The target was a DNA-binding protein from Geobacteraceae.

Target sequence: MKPETVEWVDKADADLDTAKREVAIVESPNYDAVCFHSQQCAEKYLKAVMVEDGLRVPRIHDLEALLNLLTSQHPELQKVIHLARILSAMAVEVRYPGMTADEDDAEESVRAAVAIREVVRVVFGC

Starting minibinder sequence: PSAEEREELRERLEEQRERLREVRAEDPGADPNDEIIYSFVARKLERFLELDLEDEELFELAARMARLFEKFIDYLAEQARRRRRRRHQ

The two are predicted to dock like this:
Amino acid sequence: MKPETVEWVDKADADLDTAKREVAIVESPNYDAVCFHSQQCAEKYLKAVMVEDGLRVPRIHDLEALLNLLTSQHPELQKVIHLARILSAMAVEVRYPGMTADEDDAEESVRAAVAIREVVRVVFGC
Amino acid sequence: PSAEEREELRERLEEQRERLREVRAEDPGADPNDEIIYSFVARKLERFLELDLEDEELFELAARMARLFEKFIDYLAEQARRRRRRRHQ
């Protein structure tokens, strides 16, 4: 992997590590933060693929939009489009007053981010 | 939102909940990623059916989520059909 790709992957992994630590907190975990960092992990992994392919990283935060730019060269990424939609939906939902992620939302967000990471790691040949 | 708009959205969510239950009942071999999607949509449908849809912002959110639920359920239905075909070959 190129040095810049490794930097994106390292930042993505740091986001996932933060999400995993937060979801495991016994007293007053911030589940909104878990969902946020899970989405950030996925976003950075997709941007890492773009860097490795020699593409410019767009100023896009929409996971589906990023995936649409990548699936022609990496058709295996098509399999994670709906997991990316889950992460995007949680990021939107928690912005509304009166809406807060619960433990199940957070755990599903972490699982979705892990699943996306595993498919991207196959793209990298890891 | 009007009383009619709230009732229409609630009916849409209820229909989605019933459709999801039917698709899931006939899909015992769903893979782990599809199980994540089933679980997400099932939990969210129950949550959004309990929301106060008189609140304009919550109504807007529920309407956005209903459109996403449609996409998820369509996807799951197609996967369930493909899995059933494989089992009967």
């Amino acid at each position: 992997m190129k040095p810049e790709t490794v930097e994106w992957v390292d930042k993505a992994d740091a986001d996932l590590d933060t999400a995993k630590r937060e979801v495991a907190i016994v007293e007053s975990p911030n589940y909104d933060a878990v969902c946020f960092h899970s989405q950030q992990c996925a976003e950075k992994y997709l941007k890492a693929v773009m860097v490795e392919d020699g593409l410019r990283v767009p100023r896009i935060h929409d996971l589906e939009a990023l995936l649409n730019l990548l699936t022609s060269q990496h058709p295996e990424l098509q399999k994670v489009i709906h997991l990316a939609r889950i992460l995007s939906a949680m990021a939107v939902e928690v912005r509304y007053p009166g809406m807060t992620a619960d433990e199940d939302d957070a755990e599903e967000s972490v699982r979705a981010a892990v699943a996306i990471r595993e498919v991207v790691r196959v793209v990298f040949g890891c | 939102p009007s009383a009619e708009e709230r009732e229409e959205l609630r009916e849409r969510l209820e229909e989605q909940r019933e459709r999801l239950r039917e698709v899931r009942a006939e899909d015992p071999g769903a893979d782990p990623n599809d199980e994540i999607i089933y679980s997400f949509v099932a939990r969210k449908l129950e949550r959004f059916l309990e929301l106060d849809l008189e609140d304009e912002e919550l109504f807007e959110l529920a309407a956005r989520m209903a459109r996403l639920f449609e996409k998820f359920i369509d996807y799951l239905a197609e996967q369930a059909r493909r899995r059933r075909r494989r089992r009967h070959q």

All structures and outcomes described here were predicted by a model rather than measured, and real binding may differ.

The first candidate, I36F+K44R, was predicted to bind far worse than the starting design. In the binder's second helix, Ile36 had rested against target Leu83 and Arg111; phenylalanine also reached Ile86 and Glu108. Arg44 preserved the lysine's salt bridges to target Glu93 and Asp105, but binder Ser39 lost its hydrogen bond to target Glu108. The larger side chains may have shifted the helix, though neither mutation could be blamed individually.

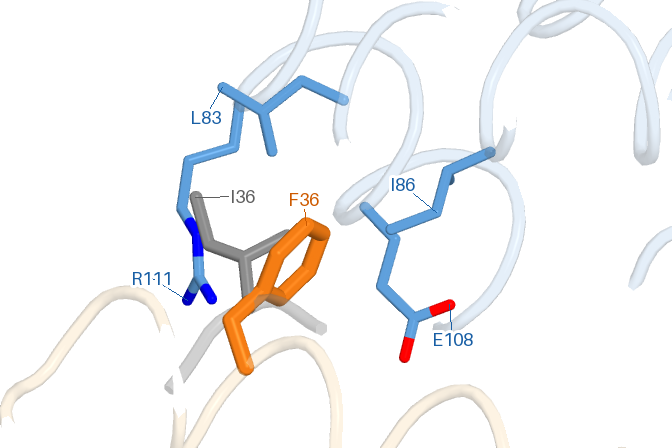
I36F beside target Leu83, Ile86, Glu108 and Arg111, with the old side chain gray, the new one orange and target residues blue. Dashes in these pictures mark polar contacts in a single prediction; some don't hold up in repeat predictions, and the text doesn't count them.

K71W, in the third helix, gave worse predicted binding. Lys71 had sat near the similarly charged target Arg85, whereas tryptophan lay against that arginine and His82. Exchanging a likely repulsion for packing would ordinarily help, so the contacts did not explain the result.

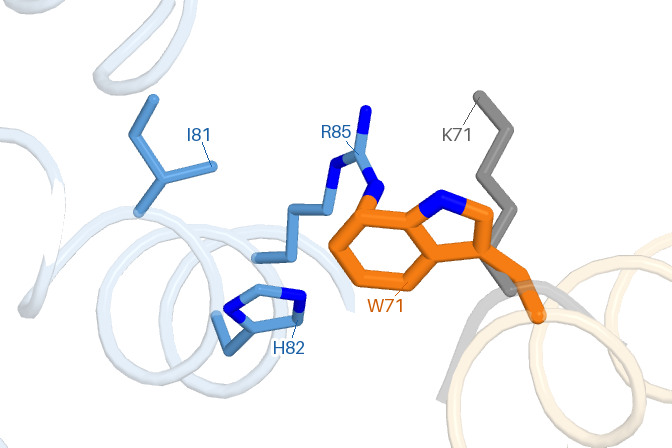
K71W near target Ile81, His82 and Arg85.

The pair E50G+E70Q was also expected to bind worse. Neither position, in the second and third helices respectively, made lasting contact with the target before or after. Any cost was presumably indirect, perhaps because flexible glycine tends to destabilize a helix.

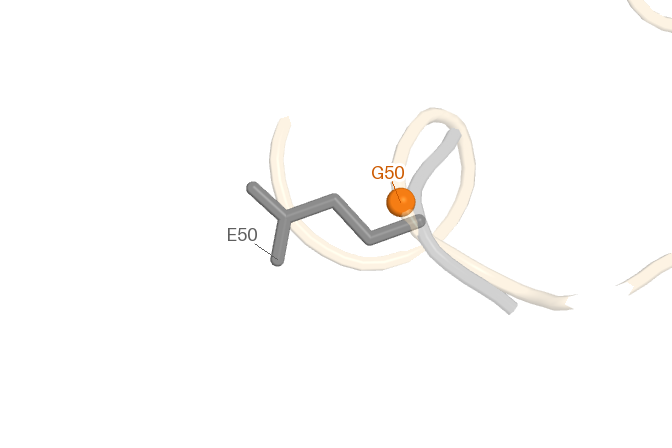
E50G, with no target residue close enough to be drawn.

With F40W+Y75L, modelled binding was again worse. In the second helix, Phe40 had touched target Ile86 and Met90 and made a backbone hydrogen bond with Glu108. Tryptophan added target Ala89 but lost that bond, while binder Met65 lost its own contact with Ala89 and the Ser39 hydrogen bond disappeared. Leu75, in the third helix, still met target His82. The larger ring at position 40 may have displaced its neighbors, but its effect was not isolated.

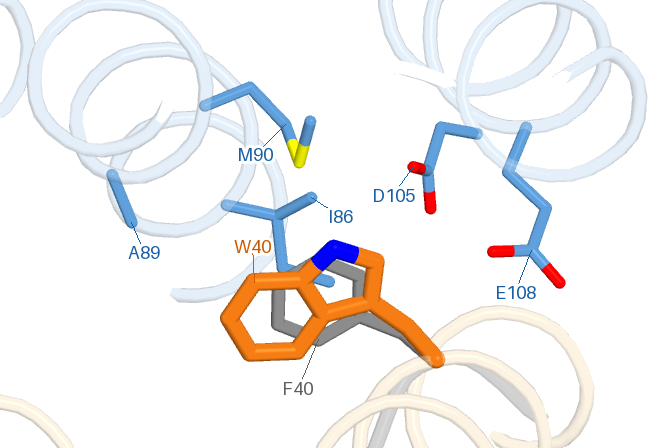
F40W among target Ile86, Ala89, Met90, Asp105 and Glu108.

I36L was predicted to bind better and became the incumbent. Leucine gave up target Leu83, kept Arg111, and gained Ile86, Glu108 and Ala112, while binder Phe40 now reached target Ala89. Leucine is the same size as isoleucine but branches farther from the backbone, which probably suited both the binder's helix and the space between these target residues.

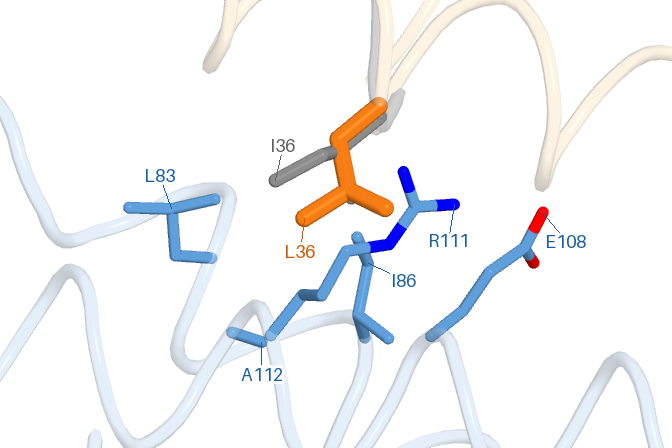
I36L with target Leu83, Ile86, Glu108, Arg111 and Ala112.

Built on this incumbent, L36M+K44Y had worse computed binding. Methionine recovered target Leu83 at the expense of Ile86 and Ala112. Tyr44 lay against target Met90, Val94 and Met99 and hydrogen-bonded to Arg95 and Asp105, but the lysine's salt bridges were gone. So were those from binder Arg43 to target Asp102 and from binder Arg47 to target Glu93. The new contacts apparently could not make up for the lost packing and charge pairing.

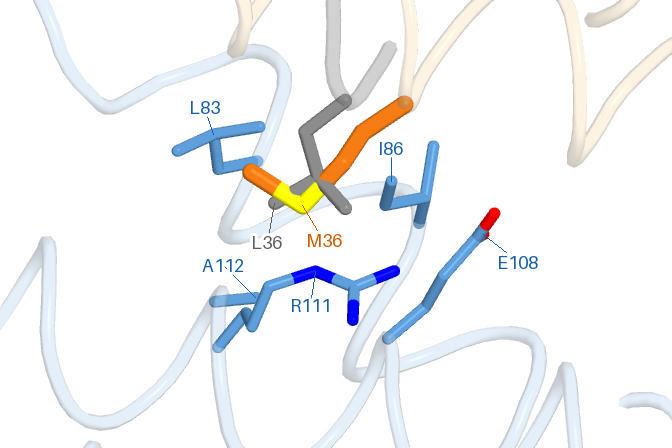
L36M amid target Leu83, Ile86, Glu108, Arg111 and Ala112.

L36V made predicted binding far worse. Of the leucine's target partners, valine retained only Glu108. Binder Asn33 and Phe40 parted from target Leu83 and Ala89 respectively, and the Ser39 hydrogen bond broke. Valine was probably too short to fill the site, so hydrophobic character alone did not seem sufficient here.

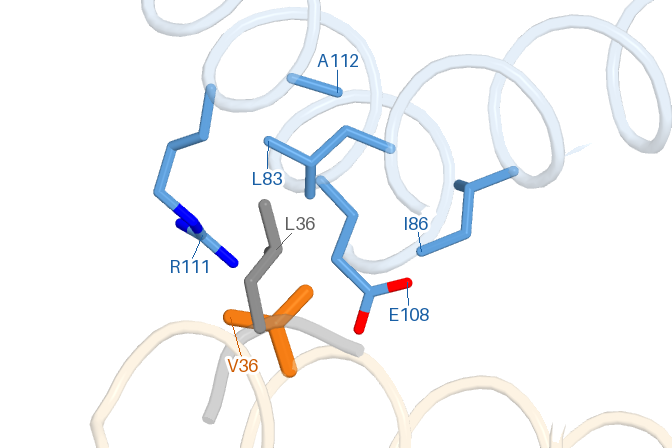
L36V shown with target Leu83, Ile86, Glu108, Arg111 and Ala112.

The next candidate, Y75S, was likewise expected to bind far worse. Tyr75 had leaned on target His82, whereas serine found no stable partner, and the distant binder Ser39 again lost its hydrogen bond. A large side chain here may have helped to seat the whole binder.

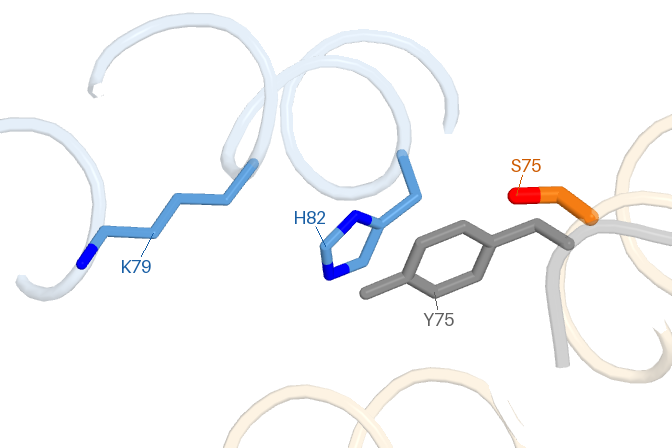
Y75S near target Lys79 and His82.

For S39R+K44N, the prediction was far worse binding. In the incumbent, Ser39 hydrogen-bonded to target Glu108, and Lys44 paired with target Glu93 and Asp105. The candidate could not be placed reliably, leaving its new contacts unknown. Arginine may have crowded the serine's site, and short, neutral asparagine could not have replaced the salt bridges.

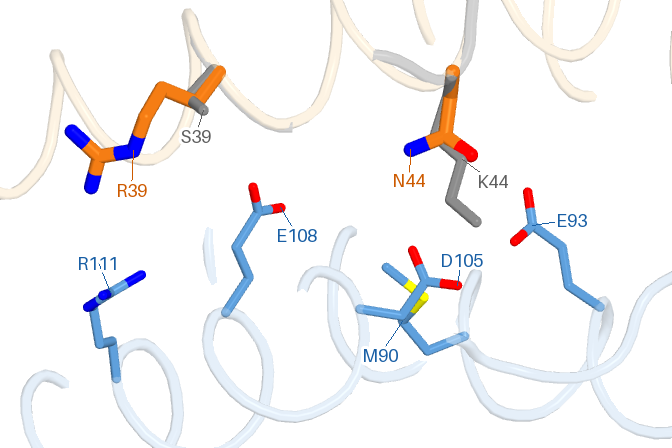
S39R+K44N with target Met90, Glu93, Asp105, Glu108 and Arg111.

I37L+R47N, both in the second helix, was also computed to bind far worse. Ile37 had contacted target His82, and Arg47 had formed salt bridges with target Glu93, Asp102 and Asp105. Again no trustworthy arrangement of the complex emerged. Removing a positive charge from beside this acidic patch was a plausible cause, although I37L could have contributed.

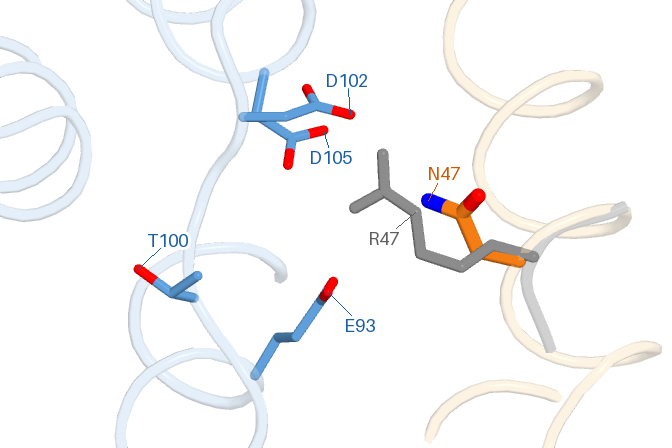
R47N overlaid on the incumbent's pose, near target Glu93, Thr100, Asp102 and Asp105.

L58I left predicted binding essentially unchanged, and the incumbent was kept. Both side chains touched target Met99 from the third helix, suggesting that this contact was fairly indifferent to branching.

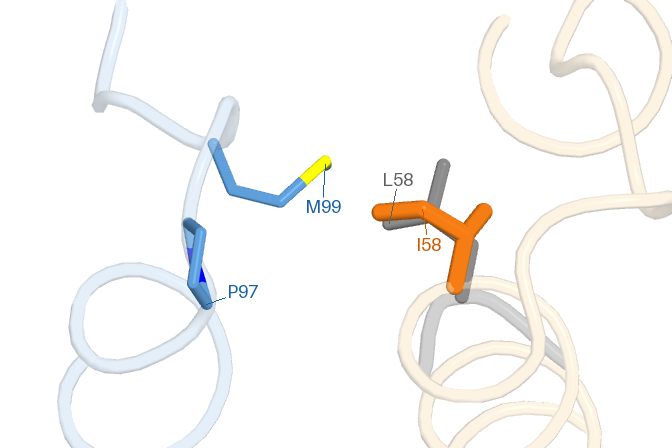
L58I beside target Pro97 and Met99.

The same exchange one helical turn along, L61I, was predicted to bind worse. Leu61 had nestled among target Glu93, Tyr96 and Met99, but isoleucine reached only Tyr96. As at binder position 36, the shape of leucine seemed to matter.

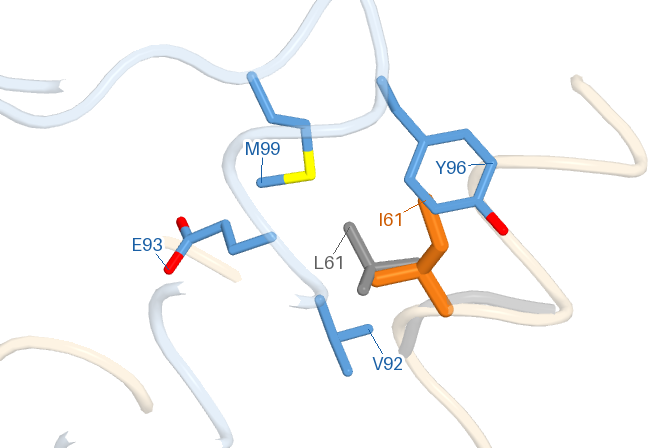
L61I with target Val92, Glu93, Tyr96 and Met99.

Modelled binding became far worse with F48L+L68Q. Phe48, in the second helix, had lain against target Glu93, while leucine made no consistent contact. Leu68, in the third, had covered target Ala89, while glutamine only grazed Arg85; binder Met65 also withdrew from that alanine. Each mutation removed packing by a nonpolar side chain, and their shares of the loss could not be separated.

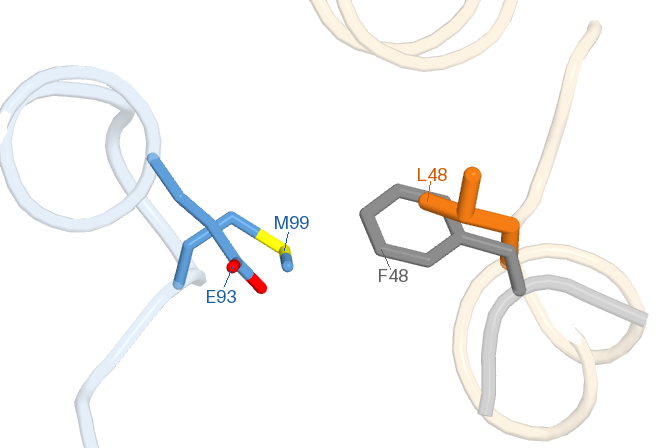
F48L near target Glu93 and Met99.

K44A+R47A was expected to bind far worse. The original side chains had formed salt bridges across target Glu93, Asp102 and Asp105, which alanine cannot do, and the model could no longer position the binder with confidence. Together with the earlier neutral replacements, this suggested that positive charge facing the acidic patch anchored the second helix.

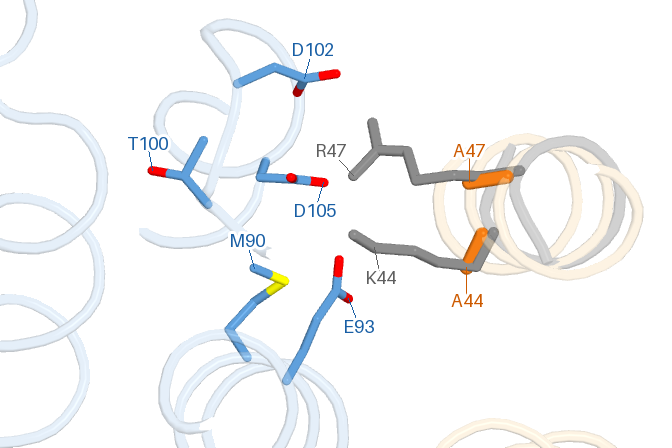
K44A+R47A overlaid on the incumbent's pose, with target Met90, Glu93, Thr100, Asp102 and Asp105.

The candidate L58H+R64Y was predicted to bind better, and both mutations joined I36L in the incumbent. His58 kept the contact with target Met99 and added a hydrogen bond to the backbone of Pro97, in a target loop. Farther along the third helix, Tyr64 stayed against target Val92 but lacked the arginine's hydrogen bond to Tyr96. Loops often leave backbone groups free for a polar partner, so histidine offered a plausible explanation, but neither mutation was tested alone.

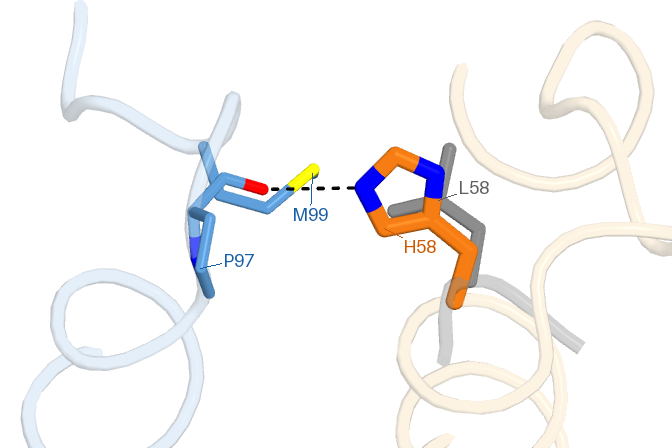
L58H next to target Pro97 and Met99.

F72Y gave far worse predicted binding than this new incumbent. Phe72, in the third helix, had fitted against target His82, Arg85 and Ile86. Tyrosine hydrogen-bonded to the target backbone at Arg85 and Ile86 but kept its packing only with Arg85, and binder Ser39 lost its bond to target Glu108. Accommodating the hydroxyl probably moved the ring out of a snug site, costing more than the new bonds returned.

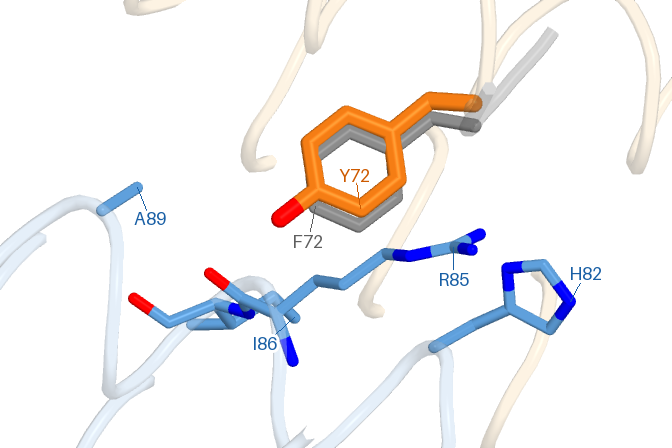
F72Y among target His82, Arg85, Ile86 and Ala89.

The best design overall was therefore I36L+L58H+R64Y, which had a confidently modelled interface and was predicted to bind far better than the starting design.

Final sequence: PSAEEREELRERLEEQRERLREVRAEDPGADPNDELIYSFVARKLERFLELDLEDEEHFELAAYMARLFEKFIDYLAEQARRRRRRRHQ

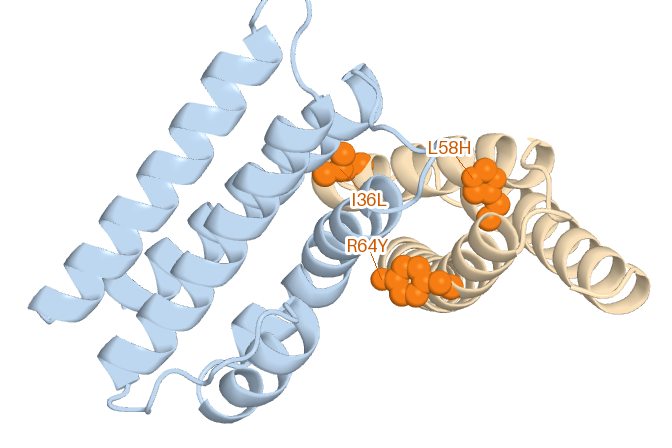
The final complex, with the target pale blue, the binder pale orange and the side chains changed by I36L+L58H+R64Y as orange spheres.

Against this target, the predictions favored a binder that combined positive charge with closely fitted packing. Binder Arg43, Lys44 and Arg47 faced the acidic surface formed by target Glu93, Asp102, Asp105 and Glu108, and every candidate that neutralized position 44 or 47 fared worse, although each carried more than one mutation. The small, polar Ser39 supplied a hydrogen bond whose loss often accompanied poorer predictions. Around target Ile86, Ala89 and Met90, the favored binder residues were leucine at 36 and phenylalanine at 72, with less direct support for Phe40 and Leu68. Binder Tyr75 covered target His82, while binder Phe48 and Leu61 met target Glu93 and Met99. Near the target's Pro97 loop and Val92, binder His58 and Tyr64 were favored as a pair.

The predictions argued against shrinking binder positions 36 or 75, branching close to the backbone at 36 or 61, placing tryptophan at 71, or adding a hydroxyl at 72. Extra bulk or new hydrogen bonds were generally not rewarded when they came at the expense of existing packing and salt bridges.